Interviewer: The target is a putative transcriptional regulator from Enterobacteriaceae, possibly a single domain of it: MQREDVLGEALKLLELQGIANTTLEMVAERVDYPLDELRRFWPDKEAILYDALRYLSQQIDVWRRQLMLDETQTAEQKVAGTLSGVIGVR

The starting binder is a nanobody, numbered sequentially along its chain: QVQLVETGGGLVQAGGSLRLSCAASGNTSNIVRVGWYRQAPGKQRELVAAIDPEGETNYADSVQGRFTISRDNAKNAVYLQMNSLTPEDTAVYFCNAIELLSIITLRTTHYWGQGTQVTVSS

The predicted pose of the binder on its target:
């Protein structure tokens, strides 16, 4: 399980239902990963949300640079292929 | 929702100039890029020029130095000044706007104008 995939699912939960209604168990269920294993990386909700928001900030920076360059790519199709860094924005 | 209307297309002699206009209406507060694309018969649509809300621009190599994209915030309009035109610039030109729908997931959508024909005769 990729770290970025877990953080991405946490961000989707934040968007759907907000901070108060998001739990670490919900994230584990969405990524189909054992909760006790997930807690080895993020002991609690605050830990995963901090990393998720930090990840989002980095994705925004990369995404802004790509908007001016990505003239022919279908944004919707690229989201499923999730790439980090320069090409993985979207 | 955003609506885009292009004007300014037409027939022009090689070496001449045209200025295309793209007027936007509706809620433009979340538009994060406006661009001009073109499509010649039998070719793929290509991005010609783009401008963001901060005024940063980008151009295709084939038009660099000849075309200038600009915006007028008061009129909610974006322009493409096309100088030193050649027959290879003949195409339908489309205005495009990208709206950011979610800052959390970076989900976007595109709006397109109807297109305006530019024909450069030799």
């Amino acid at each position: 399980m990729q770290r970025e995939d877990v953080l991405g699912e946490a961000l989707k939960l934040l968007e759907l239902q907000g901070i108060a209604n998001t739990t670490l168990e919900m994230v584990a269920e969405r990524v189909d990963y054992p909760l006790d294993e997930l807690r080895r990386f993020w002991p609690d909700k605050e830990a995963i949300l901090y990393d998720a928001l930090r990840y989002l900030s980095q994705q925004i920076d990369v995404w802004r640079r790509q908007l001016m360059l990505d003239e022919t790519q279908t944004a919707e199709q690229k989201v499923a292929g999730t790439l980090s860094g320069v090409i993985g924005v979207r | 929702q955003v609506q885009l209307v292009e004007t300014g297309g037409g027939l022009v002699q090689a070496g001449g100039s045209l200025r295309l206009s793209c007027a936007a209406s509706g809620n433009t507060s979340n538009i994060v890029r406006v661009g001009w694309y073109r499509q010649a018969p039998g070719k793929q649509r290509e991005l010609v020029a783009a401008i963001d809300p901060e005024g940063e621009t980008n151009y295709a190599d084939s038009v660099q130095g000849r075309f200038t994209i600009s915006r007028d915030n008061a009129k909610n309009a974006v322009y493409l000044q096309m100088n030193s035109l050649t027959p290879e610039d003949t195409a339908v030109y489309f205005c495009n706007a990208i709206e950011l729908l979610s800052i959390i997931t970076l989900r976007t959508t595109h709006y397109w104008g109807q297109g305006t024909q530019v024909t450069v005769s030799s």

Where do they meet?

Designer: On a largely helical surface. The binder's CDR3 reaches target residues L11, E15, I60 and W63, while CDR1 and CDR2 gather around the target's W63, L67 and M68. These structures, and every binding outcome, come from computation rather than measurement.

Interviewer: Might the binder edit I51L be expected to bind more poorly?

Designer: No, predicted binding is similar, so the start remains the running best. This CDR2 residue only grazes the target's M68, as does its isomer leucine, although the pose shifts.

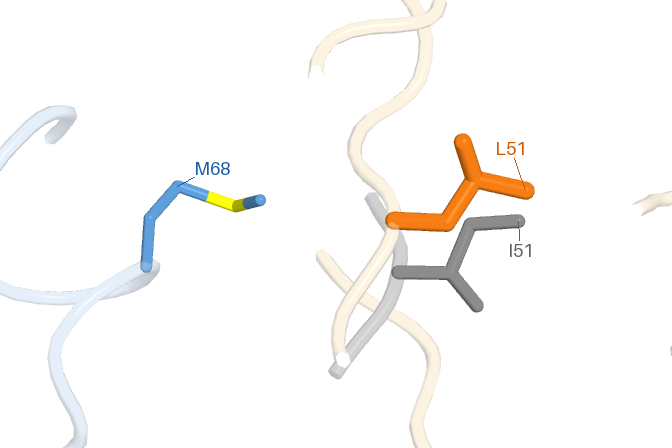
I51L beside M68, with the old side chain gray, the new one orange and target residues blue. These views use one predicted model apiece and draw its polar contacts as dashes; a bond that most other predictions lack is treated as absent in the text.

Interviewer: What's the verdict on T57L?

Designer: Unfavorable: much weaker predicted binding. T57 in CDR2 hardly reaches the target's M68, and leucine yields no reliable pose. So slight a contact doesn't explain the loss.

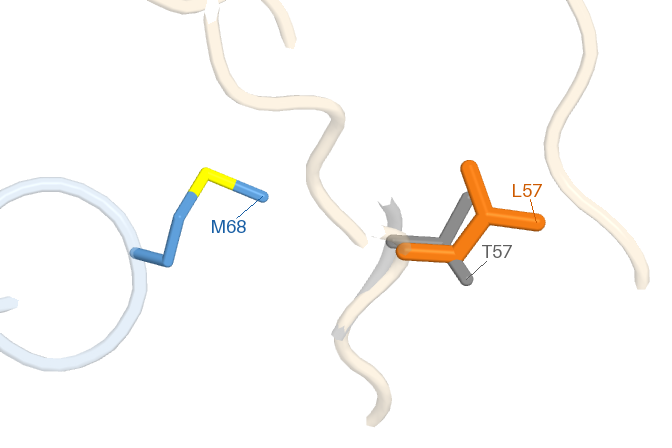
T57L near target M68, overlaid on the earlier pose.

Interviewer: Does I51F cost us anything?

Designer: Yes, a great deal of predicted binding, and the binder cannot be placed confidently. Since isoleucine only skims the target's M68 and leucine is tolerated, I suspect the ring disturbs the nanobody's own packing.

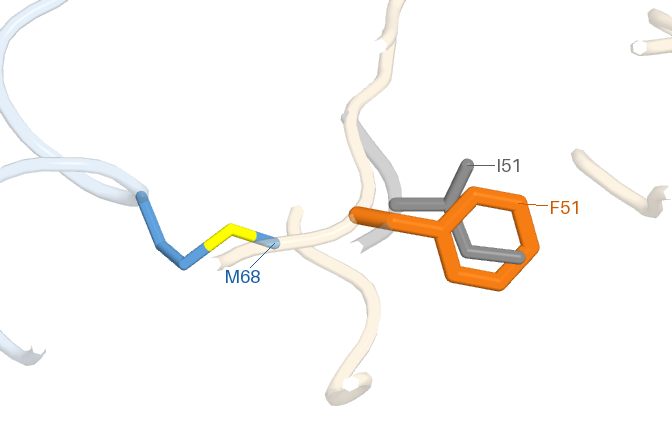
I51F near target M68, overlaid on the earlier pose.

Interviewer: Evaluate the effect of I104F on affinity.

Designer: Predicted affinity rises sharply, making this the running best. In CDR3, isoleucine lies against the target's L11 and E15; phenylalanine, in a shifted pose, meets L14, E15 and L53. The larger ring probably reaches further among the leucines, burying more nonpolar surface. The binder's S102 and T105 also gain packing against E15 and K12, respectively.

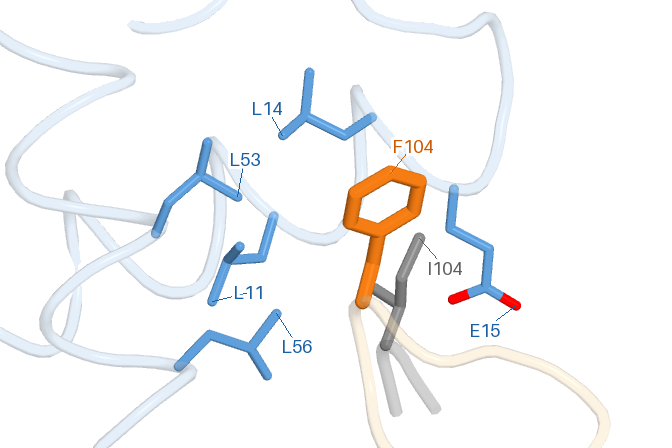
I104F among target L11, L14, E15, L53 and L56.

Interviewer: How does R107Y compare with the running best?

Designer: It falls far short in the prediction. This CDR3 arginine forms a salt bridge with the target's E15, whereas uncharged tyrosine rests against A75. The pose moves, and several contacts go, including the binder's F104 with L53. That wider disruption may matter as much as the charge.

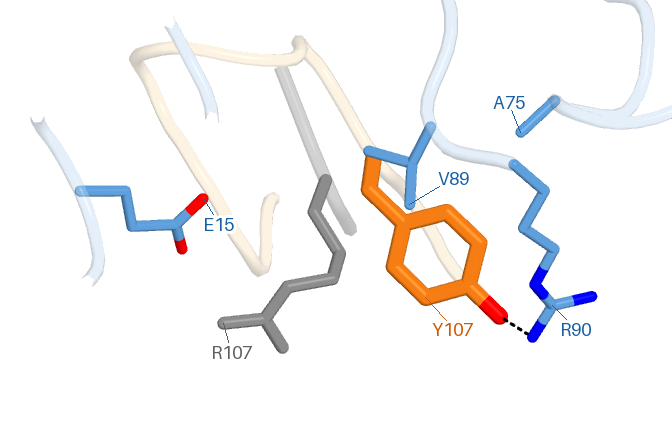
R107Y with target E15, A75, V89 and R90.

Interviewer: Is S102P better, worse or the same?

Designer: Far worse, as modelled, with no dependable pose. Serine sits against the target's E15. Proline restricts the backbone and removes its amide hydrogen, which may prevent CDR3 from adopting a suitable shape.

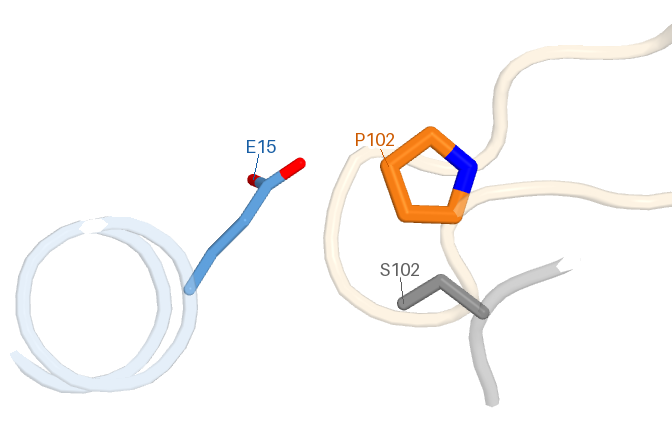
S102P beside target E15.

Interviewer: Might I51Y be expected to bind more poorly?

Designer: Yes, much poorer binding is expected. The faint contact with the target's M68 gives way to an uncertain placement. Both aromatics fare alike here, suggesting room only for something leucine-sized.

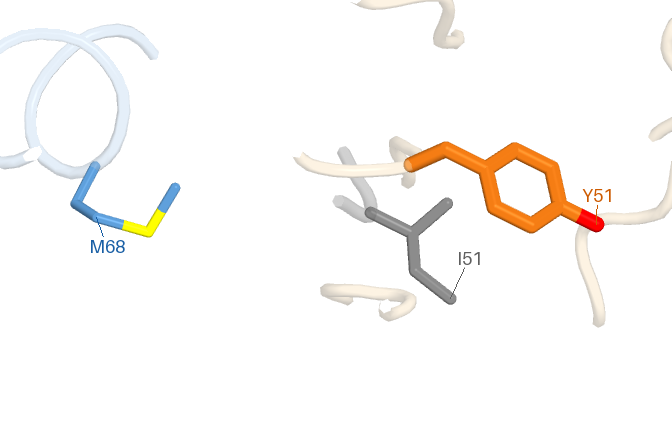
I51Y beside target M68.

Interviewer: What's the verdict on D52N?

Designer: Favorable: stronger predicted binding, so it joins I104F in the running best. Both side chains touch the target's M68 from CDR2, and the pose shifts. A neutral amide may be easier to bury beside methionine than a charged carboxylate, though the contacts alone don't settle it.

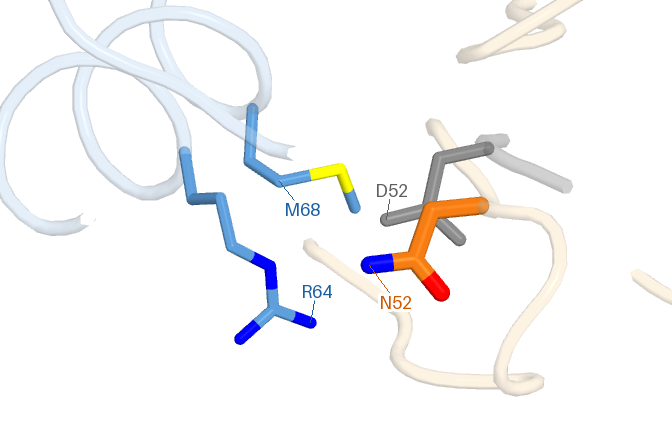
D52N with target R64 and M68.

Interviewer: Does V32I cost us anything?

Designer: Yes, predicted binding drops. Either residue packs from CDR1 against the target's W63 and L67, but with isoleucine the binder's R33 stops packing against L67 and its A50 leaves M68. The extra carbon seems to nudge a snug fit apart.

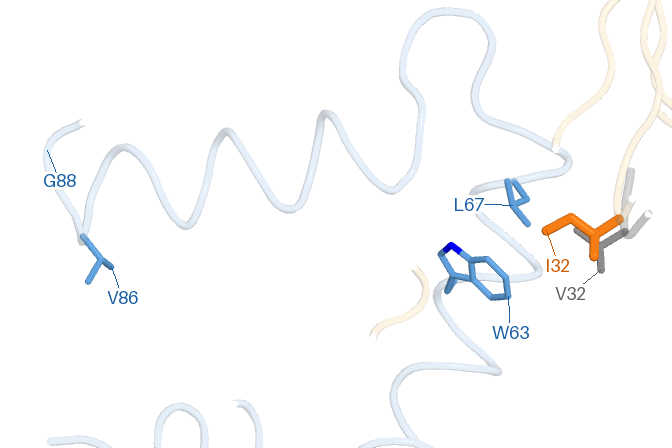
V32I with target W63, L67, V86 and G88.

Interviewer: Evaluate the effect of F104V.

Designer: Predicted affinity falls steeply. Phenylalanine in the running best covers the target's L11, L14, E15 and L53; valine keeps only L11 and E15, presumably being too short for the rest. The binder's T105 also loses its hold on E15.

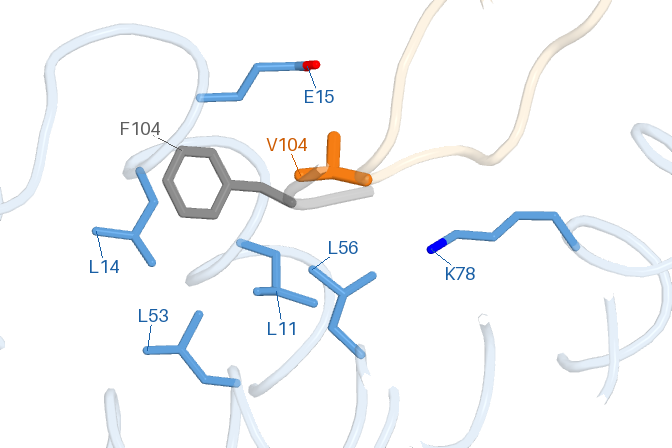
F104V with target L11, L14, E15, L53 and L56.

Interviewer: How does S102G compare with the running best?

Designer: It comes out ahead in predicted affinity and is carried forward. Glycine gives up most of serine's contact with the target's E15, but the binder's I103 and F104 now hydrogen-bond to E15 through their backbone, and framework L47 meets the target's L69. Flexibility probably lets the loop settle differently. The T105 hydrogen bond and R107 salt bridge to E15 disappear, so neither looks indispensable.

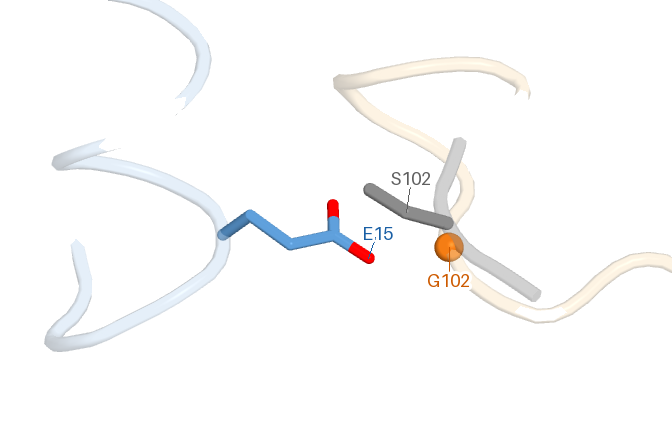
S102G beside target E15.

Interviewer: Is T105A better, worse or the same?

Designer: Much worse by prediction, with no trustworthy pose. This CDR3 threonine lies against the target's K12 and E15. Alanine lacks its hydroxyl and branching, so may both cover less surface and support the loop less well.

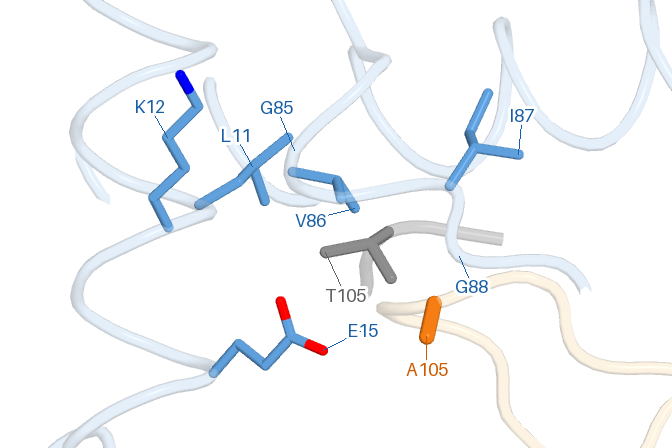
T105A with nearby target residues, including L11, K12 and E15.

Interviewer: Might returning to isoleucine, F104I, be expected to weaken binding?

Designer: Yes, a large loss is expected. Isoleucine retains the target's L11, L14 and E15 but loses L53 and the backbone hydrogen bond to E15, while the binder's L106 leaves L56. The ring again appears to fill this patch better.

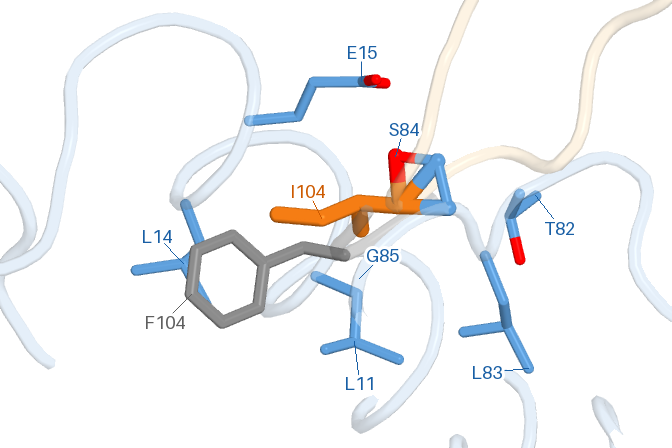
F104I with nearby target residues, including L11, L14 and E15.

Interviewer: What's the verdict on T108F?

Designer: Unfavorable: weaker predicted binding. Phenylalanine keeps this CDR3 threonine's contact with the target's W63 and adds T72 and E76. However, the binder's L47 leaves L69, and I103 loses its hydrogen bond to E15. The bulk apparently displaces more useful contacts.

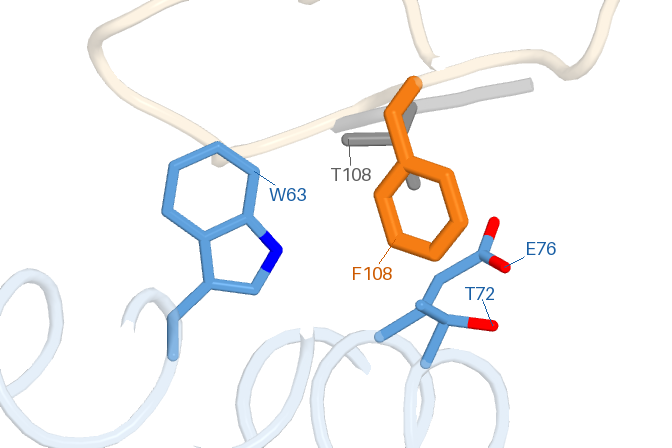
T108F with target W63, T72 and E76.

Interviewer: Does F104D cost us anything?

Designer: Yes, predicted binding falls heavily, and no convincing pose emerges. Aspartate would put a short, negative side chain among the target's leucines and beside its negative E15, a likely mismatch on both counts.

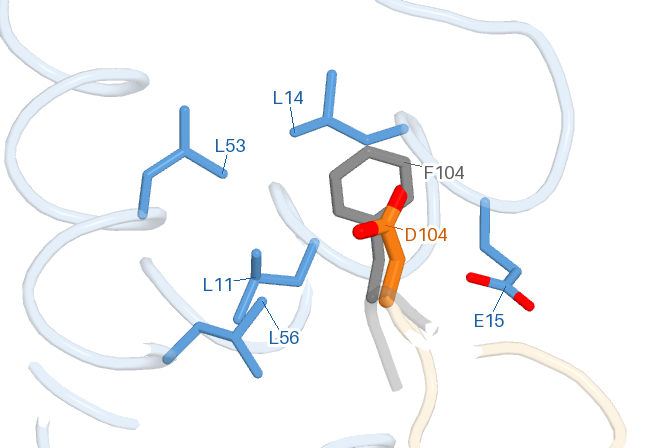
F104D overlaid on the earlier pose, with target L11, L14, E15, L53 and L56.

Interviewer: Evaluate the effect of L106Y.

Designer: Predicted affinity decreases. This CDR3 leucine nestles against the target's L56, I60 and W63. Tyrosine keeps those, adding Q59 and a hydrogen bond to L56's backbone, yet the binder's A50 parts from M68 and I103 loses its bond to E15. Accommodating the ring may pull the interface out of line.

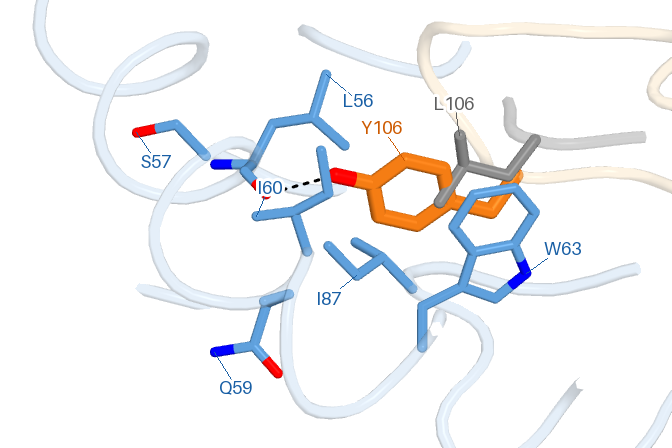
L106Y with nearby target residues, including L56, Q59, I60 and W63.

Interviewer: How does F104Y compare with the running best?

Designer: It matches closely in predicted affinity, and phenylalanine stays. Tyrosine preserves the packing against the target's L11, L14, E15 and L53, along with the backbone hydrogen bond. Its hydroxyl seems tolerated without adding anything.

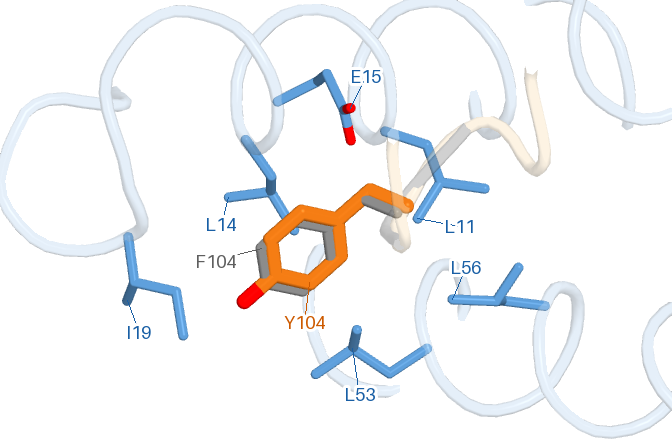
F104Y among target L11, L14, E15, I19, L53 and L56.

Interviewer: Is F104M better, worse or the same?

Designer: Far worse, as computed. Methionine touches the same target residues and keeps the backbone hydrogen bond, though the pose shifts, so the contacts don't explain it. Perhaps a flexible chain cannot fill the space as a rigid, flat ring does.

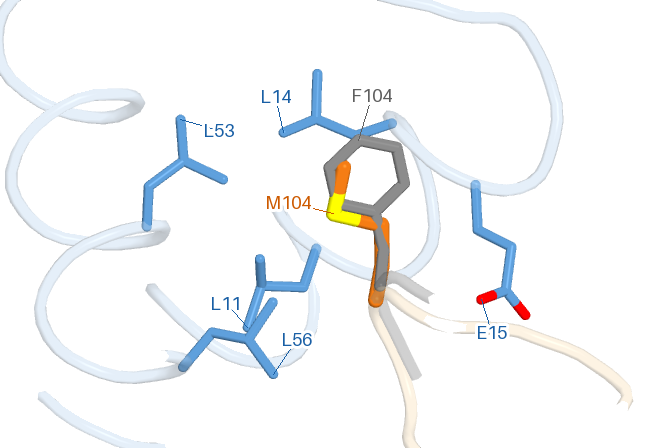
F104M among target L11, L14, E15, L53 and L56.

Interviewer: Might R33Y be expected to bind more poorly?

Designer: Yes, far poorer binding is expected, with the pose left unresolved. This CDR1 arginine hydrogen-bonds to the backbone of the target's L67 and lies against M68. A stiff tyrosine probably cannot do both.

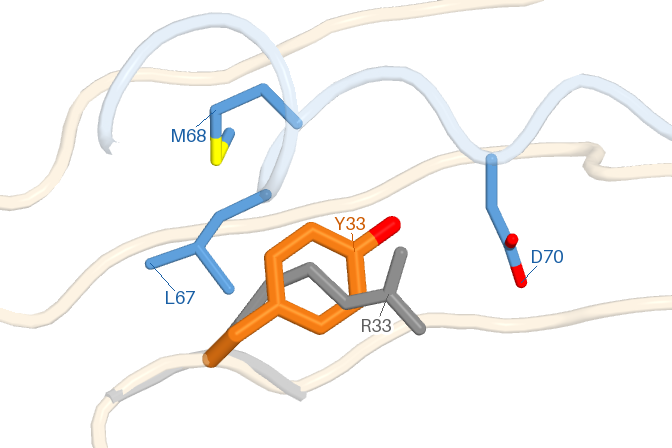
R33Y overlaid on the earlier pose, with target L67, M68 and D70.

Interviewer: Which design is best overall?

Designer: D52N/S102G/I104F, which has a confidently modelled interface and is predicted to bind far better than the start: QVQLVETGGGLVQAGGSLRLSCAASGNTSNIVRVGWYRQAPGKQRELVAAINPEGETNYADSVQGRFTISRDNAKNAVYLQMNSLTPEDTAVYFCNAIELLGIFTLRTTHYWGQGTQVTVSS

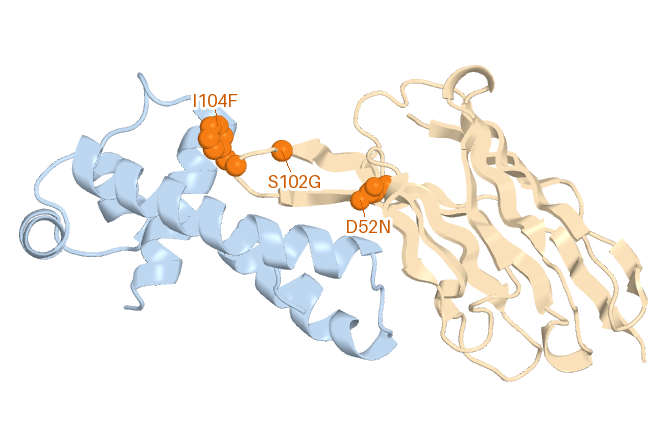
The final complex, with the target pale blue, the binder pale orange and side chains changed from the start as orange spheres.

Interviewer: What does this target want from a binder?

Designer: The predictions favor an aromatic ring, phenylalanine or tyrosine, at binder position 104, set against the target's L11, L14 and L53. They favor glycine at 102, with the neighboring backbone bonding to the target's E15, threonine at 105 against K12 and E15, and leucine at 106 against L56, I60 and W63.

Around the target's W63, L67 and M68, they favor a compact valine at binder position 32, arginine at 33 and neutral asparagine at 52. The binder's N58 bonds to M68's backbone, and its E54 and E56 form salt bridges with R64, though no edit tests those positions.

They argue against aliphatic or acidic residues at binder position 104, proline at 102, alanine at 105, isoleucine at 32, leucine at 57, and aromatics at 33, 51, 106, 107 or 108. A larger side chain's extra contacts are no gain in these predictions when the rest of the interface loosens to admit it.